Reading a nanobody interface, round by round

The starting design is a 114-residue nanobody directed at an Actinomycetota protein-glutamate methylesterase/protein-glutamine glutaminase, possibly just one domain of it. All structures and outcomes here are model predictions, and experiments might show otherwise.

Target sequence: MVPKCRGRAAGAVTVLTVDDQDVFRTALRELIAATPGFEQAGEAASGAEAIERAAELEPDVVLLDVRMPGMDGIETARRLNRLARPPLVVLISLDPTAAPTTECGAATFVTKQELSTARLHAIWTAHDGGGRPS

Starting nanobody: QVQLQESGGGLVQAGGSLRLSCAASGSISSFVVVGWYRQAPGKQREFVAISFGGQDFAAGSVKGRFTISRDNAKNTVYLQMNSLEPEDTAVYYCNVLHGGRNYWGQGTQVTVSA

Backbone model:
Amino acid sequence: MVPKCRGRAAGAVTVLTVDDQDVFRTALRELIAATPGFEQAGEAASGAEAIERAAELEPDVVLLDVRMPGMDGIETARRLNRLARPPLVVLISLDPTAAPTTECGAATFVTKQELSTARLHAIWTAHDGGGRPS
Amino acid sequence: QVQLQESGGGLVQAGGSLRLSCAASGSISSFVVVGWYRQAPGKQREFVAISFGGQDFAAGSVKGRFTISRDNAKNTVYLQMNSLEPEDTAVYYCNVLHGGRNYWGQGTQVTVSA
Repeated sequence: MVPKCRGRAAGAVTVLTVDDQDVFRTALRELIAATPGFEQAGEAASGAEAIERAAELEPDVVLLDVRMPGMDGIETARRLNRLARPPLVVLISLDPTAAPTTECGAATFVTKQELSTARLHAIWTAHDGGGRPS
Repeated sequence: QVQLQESGGGLVQAGGSLRLSCAASGSISSFVVVGWYRQAPGKQREFVAISFGGQDFAAGSVKGRFTISRDNAKNTVYLQMNSLEPEDTAVYYCNVLHGGRNYWGQGTQVTVSA
């Protein structure tokens, strides 16, 4: 895992959220707004849009739904990892069996049921403080 | 499949209270997101309150006045609405996200008179 360093002093951790369902994007927006130190960079409704928006916005974190029509989250994660400034990719799904079995560049996988303000903080803290070998 | 049935709407004077109920045909403990939305005539449907990730959120316009809750034993989601204002007049819809799909109820009318 390659740590991501940002020169954003004192600034919020920026998050791009990617999910094809409007209701869940609303829930993610509210979750991020309630998470101290985090802010929404943008939203995308598809993998293709996510790649475009990530290249433009250079978010710190991408919360990425695995099961989407067309380009799924696994392929999207691979392409995000090839960007000049790859974000921390967190895959999310309602289905725990959707976790990738092969390397795709995502830092972790979280079920939508587990996702919370505390979990988001924990994921970032592990990444940002990440001198720990595993 | 999930079927949702809202109840508890009606006519109330400004400053009053109502509690909306949404009965679900499946276990609500398995629902990732449960929520209430509303739509006034001629306006887009808007978010009112959501329960997600063990946390509850309310739109800024109703924060402090409206509270979402769940009763898993009764398979019911509630919206407690206090200090109602005429601007709260709308059809209120229950929504759940389950199995990757959104399910909506038929709506219940809330009318707040001056």

Numbering is sequential along each chain, not an antibody scheme. The nanobody's CDR2 lies across a target helix, with Phe52 against target Phe24, Ala27, Leu31 and Leu115, and Phe57 against target Glu30, Leu31 and Ala34. CDR1 reaches target Phe24, Leu94, Lys112 and Gln113, while CDR3 meets target Gln21, Val23 and Phe24. Framework Phe47 and Trp104 also touch the helix. Each round makes substitutions in the reference, the best nanobody so far, which is initially the starting design.

Round 1. Problem: What do p.Ile50Gly, p.Gly53Ala and p.Phe57Leu do in CDR2? Solution: The variant is predicted to bind far more weakly and is dropped. It has no reliable placement on the target. In the reference, Ile50 covers target Thr26 and Ala27, so removing that side chain while shrinking Phe57 plausibly leaves the helix poorly covered.

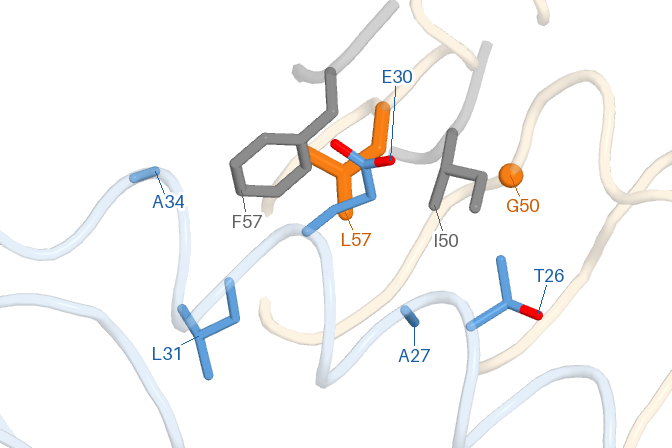
Substitutions p.Phe57Leu and p.Ile50Gly near target Thr26, Ala27, Glu30, Leu31 and Ala34, with old side chains gray, new ones orange and target residues blue. Only one of the repeated predictions is pictured each time, with dashes for its possible hydrogen bonds; the discussion ignores those that don't recur across predictions.

Round 2. Problem: How do p.Val32Leu and p.Val33Ile in CDR1 fare with p.Gln55Ile in CDR2? Solution: Predicted binding is about level, so the reference stays. Leu32 adds contact with target Phe24, and Ile33 with target Val23. Ile55, however, cannot make glutamine's hydrogen bonds to target Thr117 and only grazes it. Gains and losses may cancel.

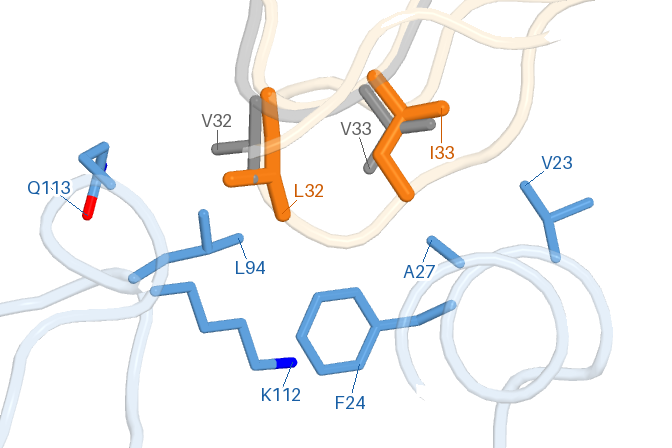
Substitutions p.Val32Leu and p.Val33Ile beside target Val23, Phe24, Leu94 and Gln113.

Round 3. Problem: What if p.Val32Leu accompanies p.Leu97Val and p.Arg101Met in CDR3? Solution: This is a much poorer predicted binder and is set aside. Its binding arrangement is uncertain. Leu32 was accommodated in round 2, so suspicion falls on CDR3, where the shorter valine may lose Leu97's contact with target Phe24.

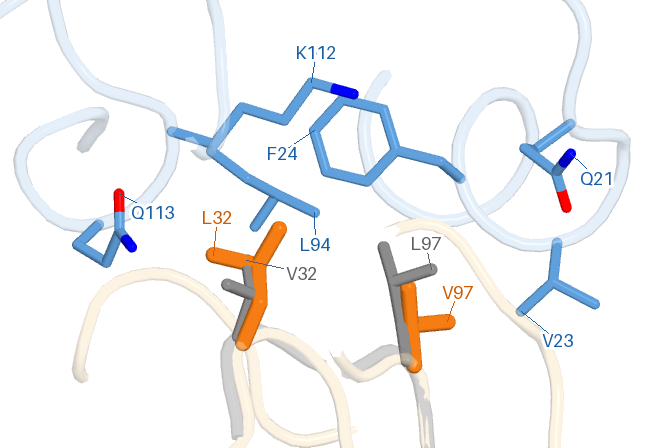
Substitutions p.Val32Leu and p.Leu97Val around target Val23, Phe24 and Leu94.

Round 4. Problem: What follows from p.Phe52Ile and p.Gly53Ser in CDR2? Solution: The pair is predicted to destabilize the complex greatly and is not kept. No dependable docking emerges. Isoleucine is hydrophobic but probably cannot replace the broad ring bridging target Phe24, Leu31 and Leu115, although serine may share the blame.

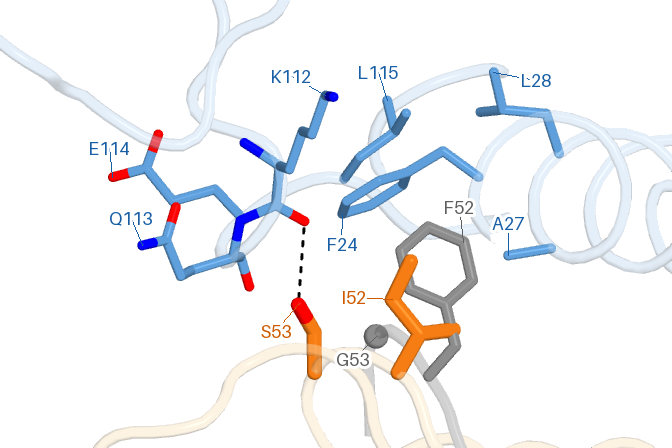
Substitutions p.Phe52Ile and p.Gly53Ser facing target Phe24, Ala27, Gln113 and Leu115.

Round 5. Problem: How does the design respond to p.Phe57Leu, p.Gly100Leu and p.Asn102Phe? Solution: It comes out far behind in the prediction, and the reference stands. The new contacts are unresolved. Besides losing the Phe57 ring, the nanobody trades Asn102, which hydrogen-bonds to target Gln21, for a side chain unable to do so.

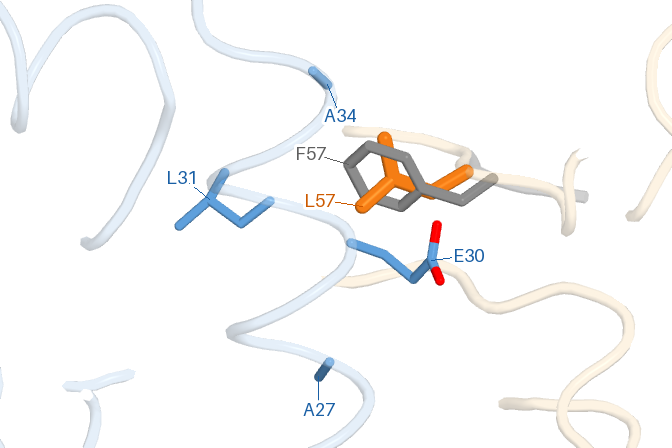
Substitution p.Phe57Leu over target Ala27, Glu30, Leu31 and Ala34.

Round 6. Problem: What about p.Val32Met, p.Phe52Ala and p.Asn102His, one in each CDR? Solution: They are predicted to weaken binding sharply and are discarded. The model cannot settle on a position for this nanobody. Alanine would leave a gap where Phe52 meets the target's hydrophobic patch, a likely cause but not an isolated one.

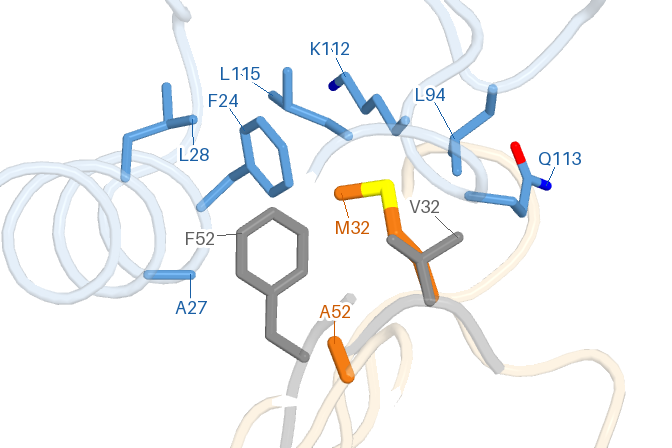
Substitutions p.Phe52Ala and p.Val32Met, laid onto the earlier design's pose, near target Phe24, Leu94 and Leu115.

Round 7. Problem: What happens when CDR3 takes p.Gly99Tyr, p.Gly100Arg and p.Asn102Gly? Solution: The result is a poorer predicted binder and goes no further. Its placement is doubtful. Two bulky replacements for glycine may distort the loop whose backbone bonds to target Gln21, and Gly102 has no side chain to meet target Gln21 or Val23.

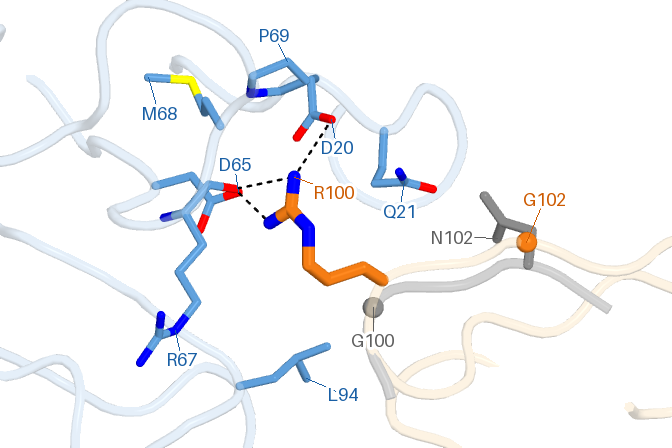
Substitutions p.Gly100Arg and p.Asn102Gly near target Asp20, Gln21, Asp65 and Arg67.

Round 8. Problem: What is the effect of p.Gly53Asn in CDR2 with p.Asn102Glu in CDR3? Solution: This variant is predicted to bind more tightly and becomes the reference. Gly53 only brushed the target, whereas Asn53 hydrogen-bonds to the backbone of target Lys112, Gln113 and Leu115. Glu102 gives up asparagine's bond to target Gln21 but bonds to the backbone of target Asp22 and Val23, plausibly because a carboxylate suits exposed amides at the start of a helix. Nanobody Val33 also gains contact with target Val23. Either substitution, or both, could be responsible.

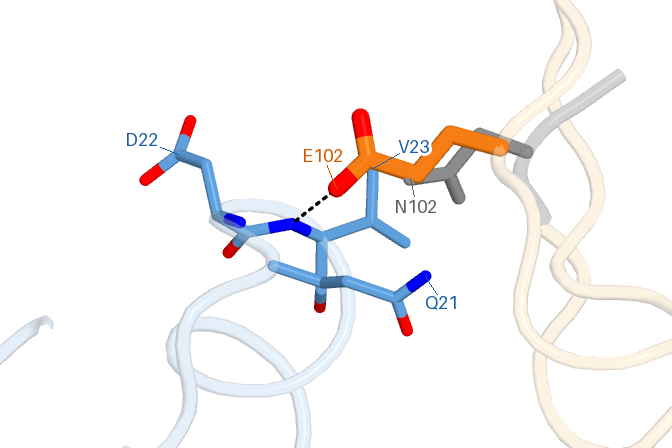
Substitution p.Asn102Glu beside target Gln21, Asp22 and Val23.

Round 9. Problem: Where do p.Asn53Tyr, p.Phe57His and p.Gly100Tyr lead? Solution: The design falls far behind in the prediction and is abandoned. No trustworthy arrangement appears. Tyrosine probably cannot reproduce the compact Asn53 amide's bonds to the target backbone, and histidine offers target Leu31 and Ala34 a more polar ring.

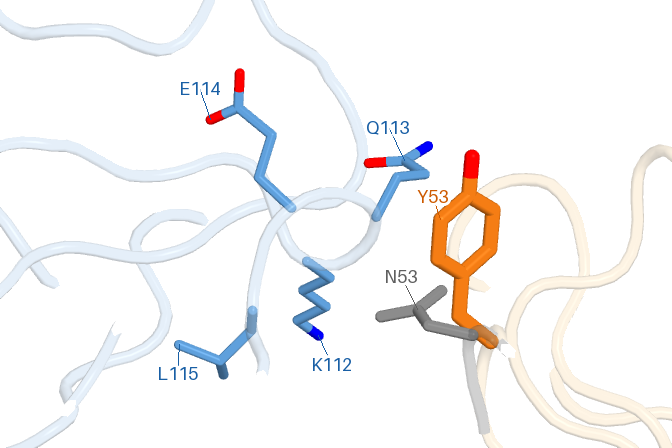
Substitution p.Asn53Tyr next to target Lys112, Gln113, Glu114 and Leu115.

Round 10. Problem: How do p.Val33Lys in CDR1 and p.Arg101Gln in CDR3 compare with the reference? Solution: Much weaker binding is predicted, so neither is retained. The docking is uncertain. Val33 sits among target Val23, Phe24 and Ala27, where burying a charge should be costly. Arg101 hardly contacts the target, making lysine the likelier cause.

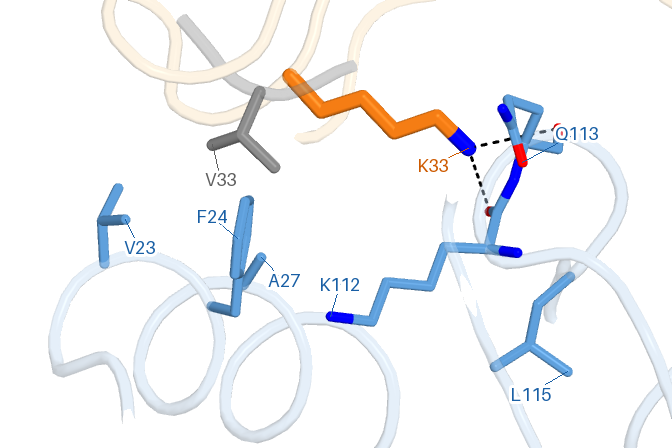
Substitution p.Val33Lys near target Val23, Phe24 and Ala27.

Round 11. Problem: What comes of p.Val33Ala, p.Phe52Asn and p.Phe57Tyr? Solution: The set is predicted to destabilize the complex severely and is left behind. Its contacts cannot be assigned reliably. Alanine and asparagine both withdraw hydrophobic surface from around target Phe24, which could mask any effect of tyrosine's added hydroxyl.

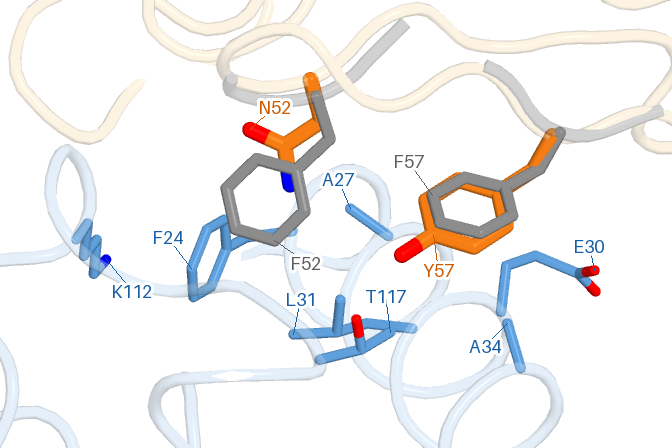
Substitutions p.Phe52Asn and p.Phe57Tyr, laid onto the earlier design's pose, by target Phe24, Ala27, Glu30 and Leu31.

Round 12. Problem: What do p.Val32Trp and p.Glu102Ile do together? Solution: The prediction puts them behind, and the reference holds. Trp32 keeps valine's contacts and adds target Phe24. Ile102 still touches target Val23 but loses the backbone hydrogen bonds and the contact with target Gln21, while nanobody Asn95 parts from target Val23. These losses probably outweigh the added contact.

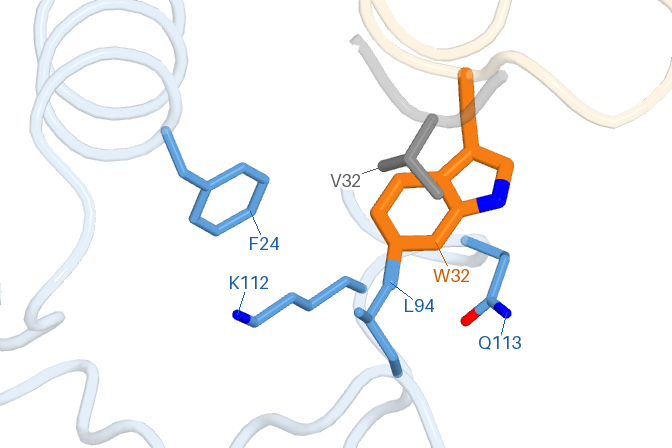
Substitution p.Val32Trp among target Phe24, Leu94, Lys112 and Gln113.

Round 13. Problem: How do p.Gln55Arg, p.Ala58Gly and p.Leu97Ala affect the design? Solution: They are predicted to weaken binding and are not adopted. In this reference, Gln55 bonds to the backbone of target Leu115 and Thr117, whereas Arg55 merely skims target Ala34. Gly58 loses a faint touch on target Glu30. Ala97 still meets target Phe24, but nanobody Phe52 no longer does. Since Ile55 lost hydrogen bonds in round 2 without an overall penalty, their loss may be only part of the explanation.

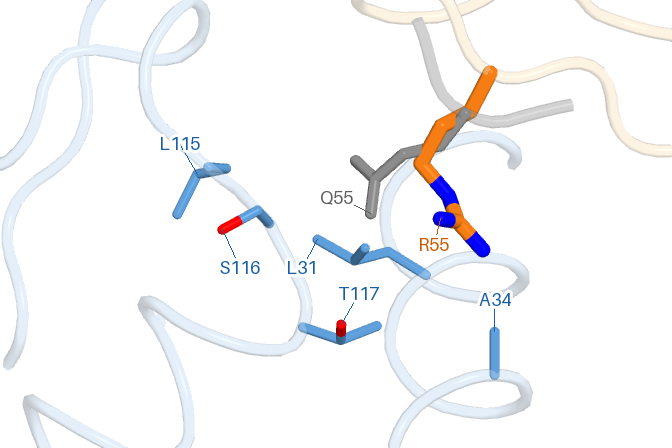
Substitution p.Gln55Arg near target Ala34, Leu115, Ser116 and Thr117.

Round 14. Problem: What results from p.Val32Leu with p.Gly100Asn and p.Arg101Asp? Solution: This is a better predicted binder and takes over as the reference. Leu32 again reaches target Phe24. Asn100 preserves glycine's backbone bond to target Gln21, and Asp101, like arginine, only grazes that residue. Meanwhile, nanobody Val33 loses target Phe24 and Phe52 loses target Leu31. The contacts do not clearly explain the gain.

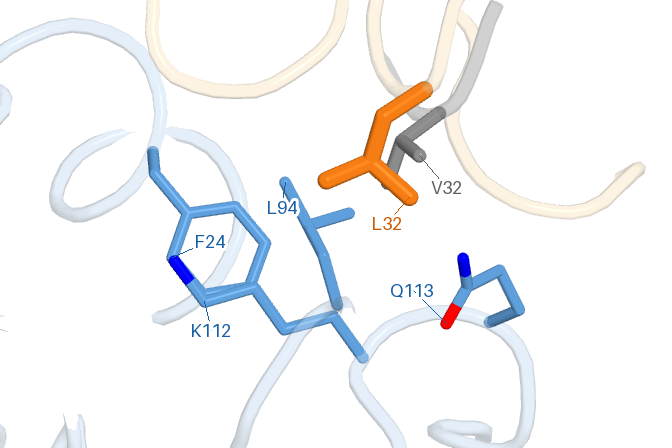
Substitution p.Val32Leu beside target Phe24, Leu94, Lys112 and Gln113.

Round 15. Problem: What happens with aromatic rings from p.Val33Phe and p.Leu97Tyr? Solution: The nanobody is predicted to bind far more weakly, so the reference is unchanged. No convincing placement is found. Val33 already rests against target Val23 and Leu97 against target Phe24, so larger rings may crowd this stretch of helix.

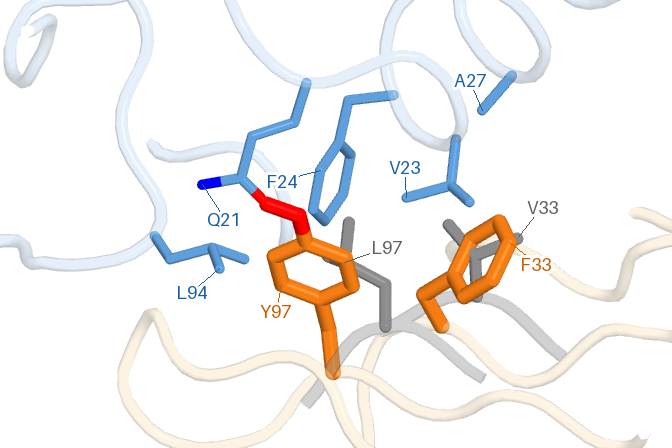
Substitutions p.Leu97Tyr and p.Val33Phe around target Val23, Phe24 and Ala27.

The best design is that of round 14, carrying p.Val32Leu, p.Gly53Asn, p.Gly100Asn, p.Arg101Asp and p.Asn102Glu. It is a far better predicted binder than the start, though its modelled interface is only moderately certain.

Final nanobody: QVQLQESGGGLVQAGGSLRLSCAASGSISSFLVVGWYRQAPGKQREFVAISFNGQDFAAGSVKGRFTISRDNAKNTVYLQMNSLEPEDTAVYYCNVLHGNDEYWGQGTQVTVSA

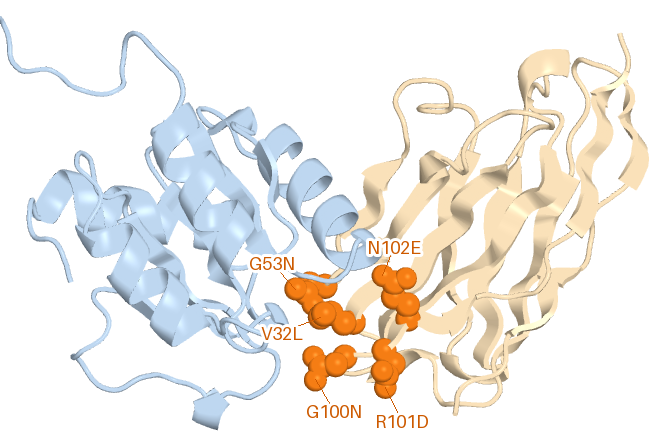
The whole final complex, with the target pale blue, the nanobody pale orange and side chains that differ from the start as orange spheres.

What does this target want? The predictions favor hydrophobic coverage of its helix from Val23 to Ala34. On the nanobody, that means phenylalanines at 47, 52 and 57, and aliphatic side chains at 32, 33, 50 and 97. At the edges they favor polar groups: Asn53 and Gln55 bonding to the target backbone between Lys112 and Thr117, and Asn100 using its own backbone to hold target Gln21. Glu102 is also favored, although the final model retains only its contact with target Val23.

The predictions discourage smaller or more polar residues at 52 and 57, charge at 33, large rings at 33, 53 and 97, bulky residues at 100 and hydrophobic ones at 102. Every substitution came with others, so these preferences remain inferences.